The site on this dodecin domain-containing protein posed a problem of mixed chemistry. A helix carried both arginines and acidic residues, and beside it strands presented phenylalanines among polar and charged neighbours. An antibody Fv had to cover the rings while finding partners for charges of both signs. All structures and binding effects described here were predicted by computation, and none was measured.

Target sequence: MPQKTESFSSRHFSQSNPAGPGQDDVPALLRRVADSIEELGQVWIQDLVLHNEVTADGDWFSVTVYFREESE

Starting Fv: VH: QVQLVQSGAEVKKPGASVKVSCKASGYTFTDYFMNWVRQAPGQGLEWMGEIWPGNGDTYYDEKFQGRVTMTRDTSISTAYMELSRLRSDDTAVYYCARYGYDGGKNSYYWGQGTTVTVSS VL: DIQMTQSPSFLSASVGDRVTITCRASQSINKYLAWYQQKPEKAPKRLIYKASSLLSGVPSRFSGSGSGTEFTLTISSLQPEDFATYYCQQYYSMPRTFGQGTKLEIK

Modelled complex:
């Protein structure tokens, strides 16, 4: 049983490149994701998952970031 | 160019609710956190919470938990903040703000503010 | 919650002066500290993030320093347009918190 005011809270967000030219540019996507993670502050990263959706215009990548707030 | 345009001023009585809108343009609405910050007259800035518009995930400051609801409508690129059971000390200017990175540079944009006055 | 305390609360200075505003956190926030400028009847504007990184378009006379619990904002040569209230903000943890503000008046 939880016994404390522990503030662990599992959260996530996803980012992708805009659809169209450059939608498959993984390096650009990863740079944007890294910047978003930095703005979160002190969080515990649980997982980063790269997804690919094959569209009529080719591969379209996204990254989902799973994280939780640290108790302090 | 990034713009955040908020709804107009509101006058409310104690006990009512207010819903402020923030329409975003010039960027991909679902790819940046949206924050809500308020400022009472003559006072400093107070962070209320944030939403990730892509999935609707929110985090609220505990002092607003139970009274604040942050939502969005991705079809019109608009974020909303609703504050219920209003008190006179909720009188403030309410801001939406987007932060994040454009082209590897940190960027930060604020709406023009929405004045909410709570008086009997 | 992490409390942010600014010093001084009020500052009067002349054009050309070097001014320093300090911000102290109630616990370590590493470098997760931002500075904002707010002019009367305007929305705030972020000047600095990550303690010392200037946002695009911010004049180079503004600089930030510090880590852990103590941070400074410095304006190396004060200009008339720098009349404003300045806020620090931690984004180390939730909830995000602001300092109480420093009102800077130009003599």
């Amino acid at each position: 049983m939880p016994q404390k005011t522990e503030s662990f809270s599992s959260r996530h967000f996803s980012q992708s490149n805009p659809a169209g030219p450059g939608q498959d540019d993984v390096p650009a996507l990863l740079r944007r994701v890294a910047d978003s993670i930095e703005e979160l502050g002190q969080v515990w990263i649980q997982d980063l998952v790269l997804h690919n959706e094959v569209t009529a215009d080719g591969d379209w990548f996204s990254v989902t970031v799973y994280f939780r707030e640290e108790s302090e | 160019q990034v713009q955040l345009v908020q709804s107009g001023a509101e006058v409310k009585k104690p006990g009512a609710s207010v819903k402020v809108s923030c329409k975003a343009s010039g960027y991909t609405f679902t790819d940046y956190f949206m924050n809500w910050v308020r400022q009472a007259p003559g006072q400093g800035l107070e962070w209320m919470g944030e939403i990730w518009p892509g999935n609707g995930d929110t985090y609220y400051d505990e002092k607003f938990q139970g009274r604040v609801t942050m939502t969005r409508d991705t079809s019109i690129s608009t974020a909303y903040m609703e504050l219920s059971r209003l008190r006179s000390d909720d009188t403030a200017v309410y801001y939406c703000a987007r932060y994040g990175y454009d082209g590897g540079k940190n960027s930060y944009y604020w709406g023009q503010g929405t004045t909410v006055t709570v008086s009997s | 919650d992490i409390q942010m305390t600014q010093s001084p609360s009020f500052l009067s200075a002349s054009v050309g002066d070097r001014v320093t505003i300090t911000c102290r956190a109630s616990q370590s926030i590493n470098k997760y500290l931002a500075w904002y400028q707010q002019k009367p009847e305007k929305a705030p504007k972020r000047l600095i993030y990550k303690a010392s990184s200037l946002l695009s378009g911010v004049p180079s006379r503004f600089s930030g320093s510090g880590s852990g619990t103590e941070f400074t904002l410095t304006i190396s040569s004060l200009q008339p347009e720098d009349f404003a209230t300045y806020y620090c903000q931690q984004y180390y943890s939730m909830p995000r918190t602001f300092g109480q503000g420093t009102k800077l008046e130009i003599k």

Residues were numbered sequentially along each chain, without an antibody numbering scheme.

## Design 1

With light-chain Y32R+Y92F, the binder ranked below the starting design in predicted binding. Light-chain Y32 had rested on target G41, and Y92 had met target Q42 through packing and a backbone hydrogen bond. The variant could not be placed reliably, so its contacts offered no explanation. The start remained the current lead.

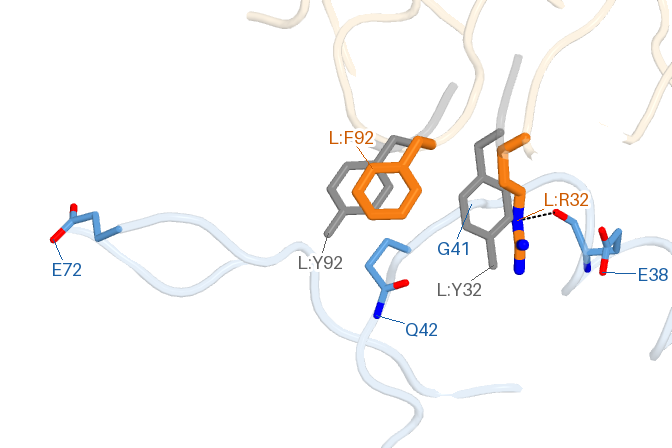
Light-chain Y32R+Y92F near target E38, G41, Q42 and E72, with old side chains gray, new ones orange and target residues blue. These views use one predicted model apiece and draw its polar contacts as dashes; the text follows the consensus of the predictions, so the two can differ.

## Design 2

With heavy-chain Y59F+Y99F, predicted binding stayed put, and the lead was unchanged. Heavy-chain F99 lay against target E39 as the tyrosine had, while F59 gave up packing on target E69 and only grazed it and R11. Neither hydroxyl appeared essential.

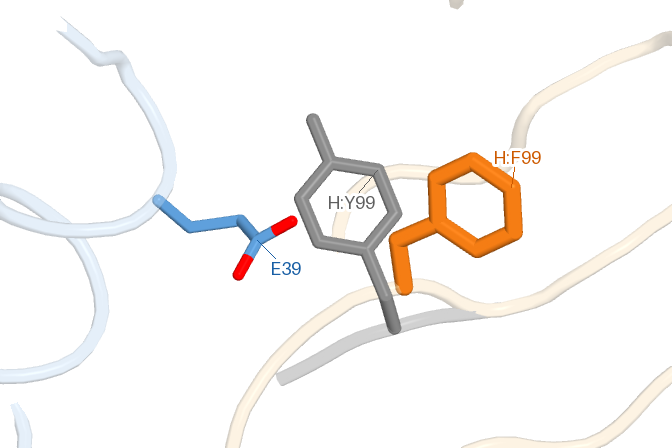
Heavy-chain Y99F beside target E39.

## Design 3

The heavy-chain D57L + light-chain Y92Q variant was predicted to bind worse than the current lead. Leucine could not replace the salt bridge from heavy-chain D57 to target R11, a plausible cost, but no dependable model of the complex emerged to confirm it.

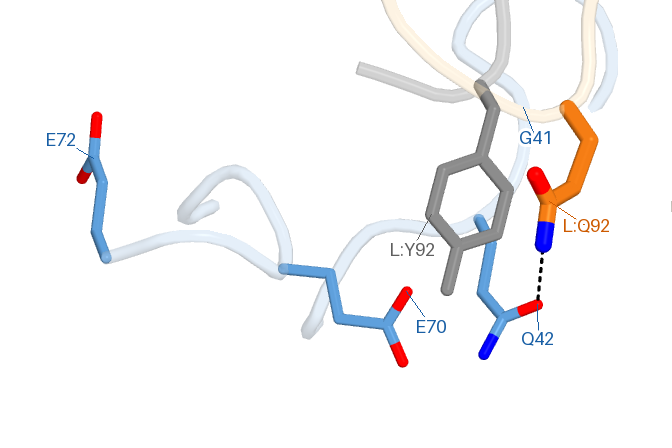
Light-chain Y92Q near target G41, Q42, E70 and E72.

## Design 4

In silico, heavy-chain F33I + light-chain Y92Q lowered affinity. The heavy-chain F33 ring had covered target F13 and L40, which isoleucine may have been too short to do. The binding geometry was uncertain, and either change could have been responsible.

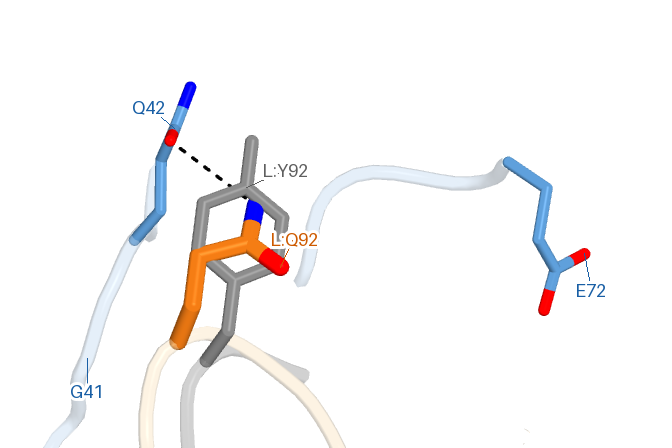
Light-chain Y92Q near target G41, Q42 and E72.

## Design 5

With heavy-chain T30L+Y59K, predicted binding ranked alongside that of the current lead, which was retained. Heavy-chain position 30 only brushed target S14 with either residue. Heavy-chain K59 kept the packing on target E69, added R11 and formed a salt bridge to E72, while heavy-chain Y32 gained a hydrogen bond to target R32. The extra contacts brought no evident benefit.

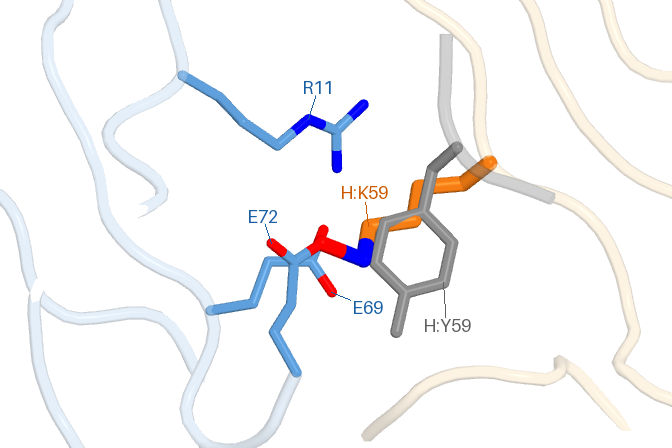
Heavy-chain Y59K among target R11, E69 and E72.

## Design 6

With heavy-chain D31Q+Y101N, predicted binding went up sharply, and this became the current lead. Heavy-chain Q31 kept its backbone hydrogen bond to target Q15 and traded a salt bridge with R32 for a hydrogen bond to the S16 backbone. Heavy-chain N101 added a hydrogen bond to the existing packing on target D35. Neutral amides may have suited these polar partners, though their contributions were not separated.

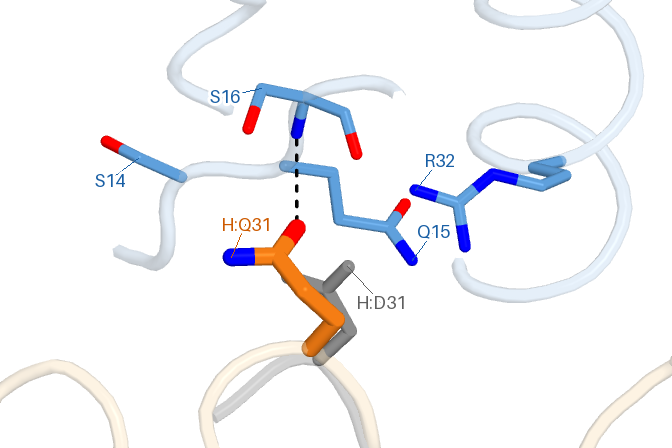
Heavy-chain D31Q near target S14, Q15, S16 and R32.

## Design 7

The heavy-chain Y99H+N101Y + light-chain K50S variant was computed to bind better, and all three changes were carried forward. Heavy-chain H99 reached target D35 as well as E39. The restored heavy-chain Y101 lost the hydrogen bond to target D35 but spread across R31, R32 and D35, and heavy-chain N106 supplied a replacement bond. This broader hold on the helix perhaps outweighed losing the salt bridge from light-chain K50 to target E38.

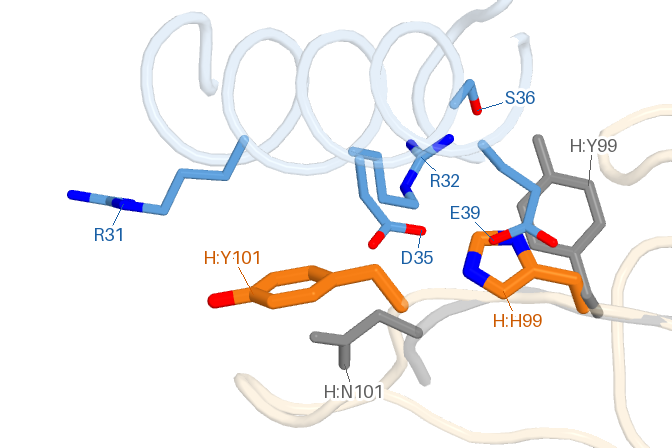
Heavy-chain Y99H+N101Y with target R31, R32, D35, S36 and E39.

## Design 8

Heavy-chain Q31D+H99Y + light-chain M94I lowered modelled affinity greatly and was set aside. Heavy-chain D31 regained target R32 but released S16, and heavy-chain Y99 did not pack on target D35. Light-chain I94 scarcely reached target E69, where methionine had packed. The links from heavy-chain E50 to target R11 and heavy-chain N106 to target D35 also disappeared, so the cost was possibly distributed.

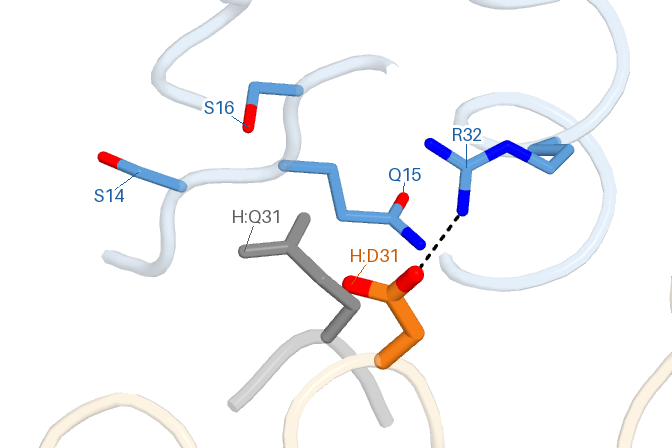
Heavy-chain Q31D near target S14, Q15, S16 and R32.

## Design 9

With heavy-chain W52Y + light-chain M94K, the binder ranked above the current lead in predicted affinity and replaced it. Heavy-chain Y52 stayed on target F13, exchanging packing on Q15 for a hydrogen bond to the S14 backbone. Light-chain K94 added a salt bridge to target E69, despite lying near the positive R11. Either new polar contact could have helped, as could closer engagement of target Q15 and S16 by heavy-chain Q31.

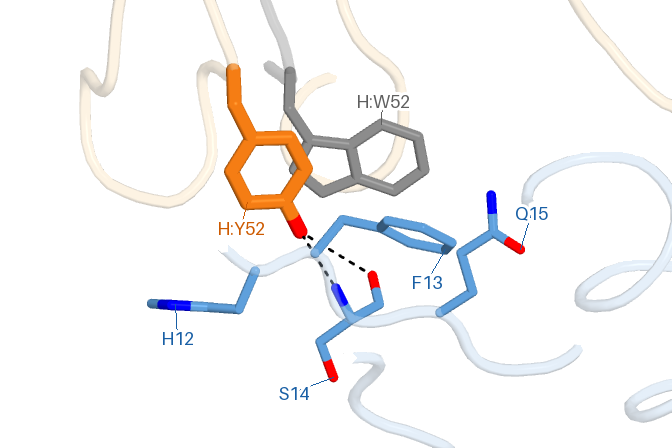
Heavy-chain W52Y beside target H12, F13, S14 and Q15.

## Design 10

With heavy-chain Y52F+D57Y, predicted binding fell steeply from that of the new lead. Heavy-chain F52 still packed along the strand but had no hydroxyl for target S14. Heavy-chain Y57 hydrogen-bonded to target R11 and E69, yet R11 lost its salt bridges to both heavy-chain D57 and E50. The added contacts apparently could not compensate.

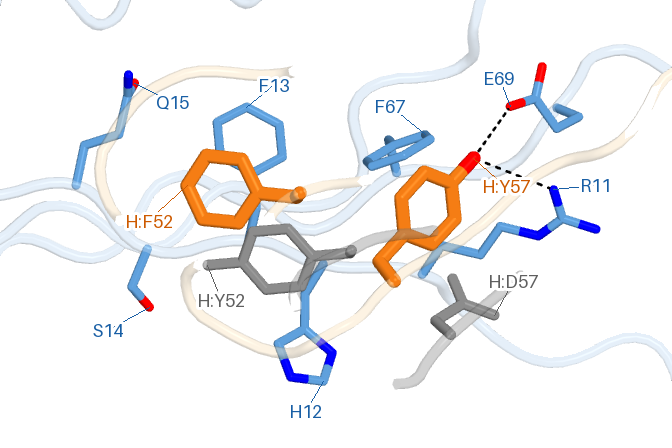
Heavy-chain Y52F+D57Y with target R11, F13, S14, Q15, F67 and E69.

## Design 11

The heavy-chain Y52T+Y108N variant was predicted to bind far worse. The short heavy-chain T52 hardly reached target F13 and lost the bond to S14. Heavy-chain Y108 had only skimmed target E39, and asparagine made no lasting contact. This pointed to position 52 without isolating it.

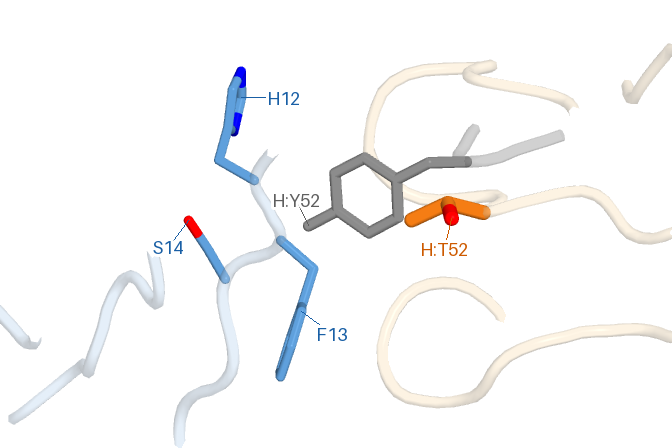
Heavy-chain Y52T beside target H12, F13 and S14.

## Design 12

In silico, heavy-chain Y52M+Y59E + light-chain Y32V cut affinity severely. Heavy-chain M52 retained target F13 but not the S14 bond. Heavy-chain E59 paired with target R11, at the price of approaching the negative E69. Light-chain V32 surrendered tyrosine's packing across target E38, G41 and Q42. Each change carried a plausible penalty.

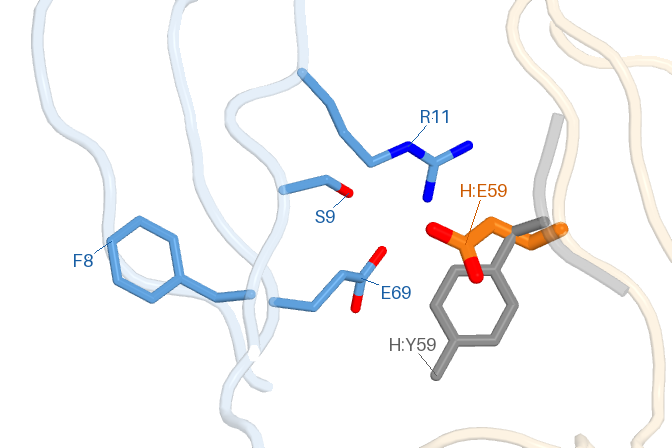
Heavy-chain Y59E near target F8, S9, R11 and E69.

## Design 13

With heavy-chain Q31D+H99F, expected binding ranked below that of the current lead. Heavy-chain D31 bridged to target R32 and held the S16 backbone, but lost the bond to its side chain. Heavy-chain F99 kept target E39 while giving up histidine's hydrogen bond to D35 and packing on S36. The salt bridge seemingly did not repay these losses.

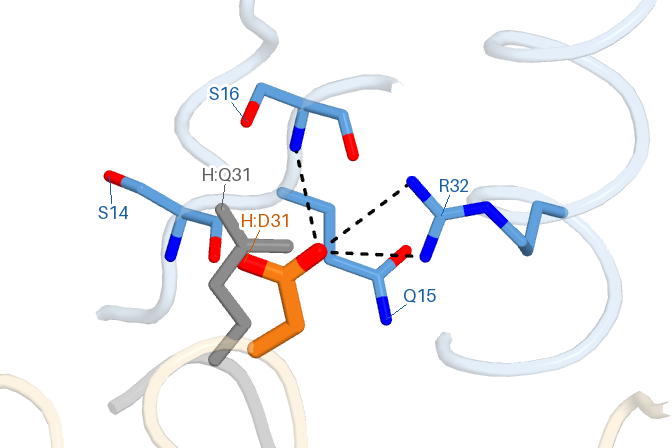
Heavy-chain Q31D with target S14, Q15, S16 and R32.

## Design 14

With heavy-chain Y32N + light-chain Y92R, predicted binding held about level, and neither change was kept. Heavy-chain N32 lost the hydrogen bond to target R32. Light-chain R92 preserved the backbone bond and packing with target Q42 and added a salt bridge to E70. The effects may have cancelled, or both been small.

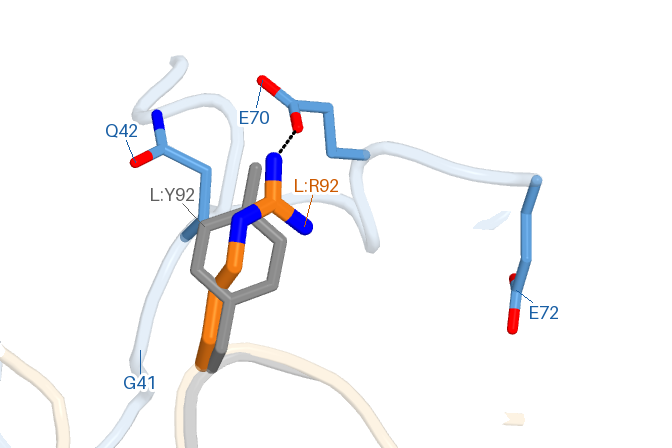
Light-chain Y92R near target G41, Q42, E70 and E72.

## Design 15

The heavy-chain F33L+Y52L + light-chain K94H variant was computed to bind far worse. Heavy-chain L33 lost hold of target F13 and F67, and heavy-chain L52 shifted from target F13 and S14 to R11 and F67. Light-chain H94 offered target E69 a hydrogen bond in place of a salt bridge. Removing both rings from target F13 probably contributed.

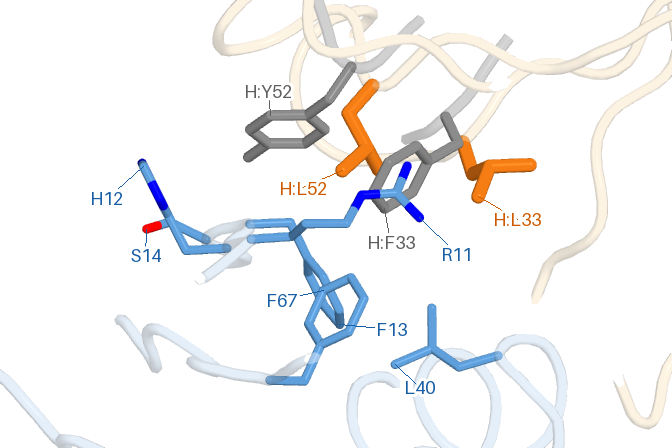
Heavy-chain F33L+Y52L with target R11, H12, F13, S14, L40 and F67.

## What the predictions favored

Design 9 was the best overall, far above the start in predicted binding and with a confidently modelled interface. It carried heavy-chain D31Q+W52Y+Y99H and light-chain K50S+M94K.

Final Fv: VH: QVQLVQSGAEVKKPGASVKVSCKASGYTFTQYFMNWVRQAPGQGLEWMGEIYPGNGDTYYDEKFQGRVTMTRDTSISTAYMELSRLRSDDTAVYYCARHGYDGGKNSYYWGQGTTVTVSS VL: DIQMTQSPSFLSASVGDRVTITCRASQSINKYLAWYQQKPEKAPKRLIYSASSLLSGVPSRFSGSGSGTEFTLTISSLQPEDFATYYCQQYYSKPRTFGQGTKLEIK

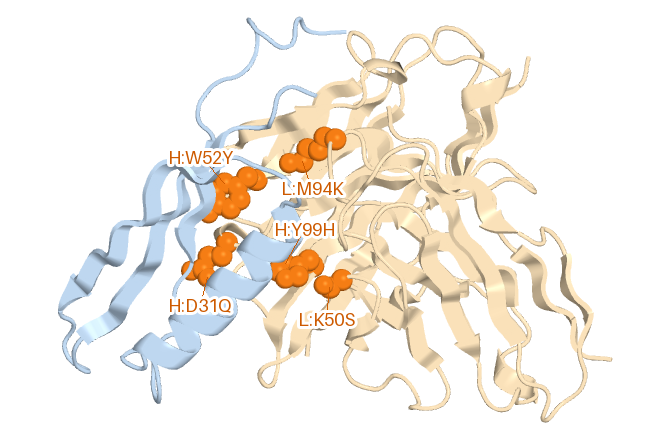
The final complex, with the target pale blue, the binder pale orange and side chains that differ from the start as orange spheres.

Because changes always came in groups, preferences at single positions remained inferences. On the strands, the predictions favored aromatic cover of target F13 by heavy-chain F33 and Y52, with the tyrosine also bonding to the S14 backbone. They favored hydrogen-bonding side chains at heavy-chain Q31, facing target S16, and at heavy-chain H99 and N106, facing target D35. The best design also matched charges: heavy-chain E50 and D57 with target R11, light-chain K94 with target E69, and light-chain R46 with target E39.

Heavy-chain position 59 tolerated phenylalanine or lysine, and light-chain position 92 tolerated arginine. The predictions disfavored designs that removed the ring at heavy-chain 33 or 52 or light-chain 32, removed the acid at heavy-chain 57, or combined aspartate at heavy-chain 31 with loss of the histidine at 99.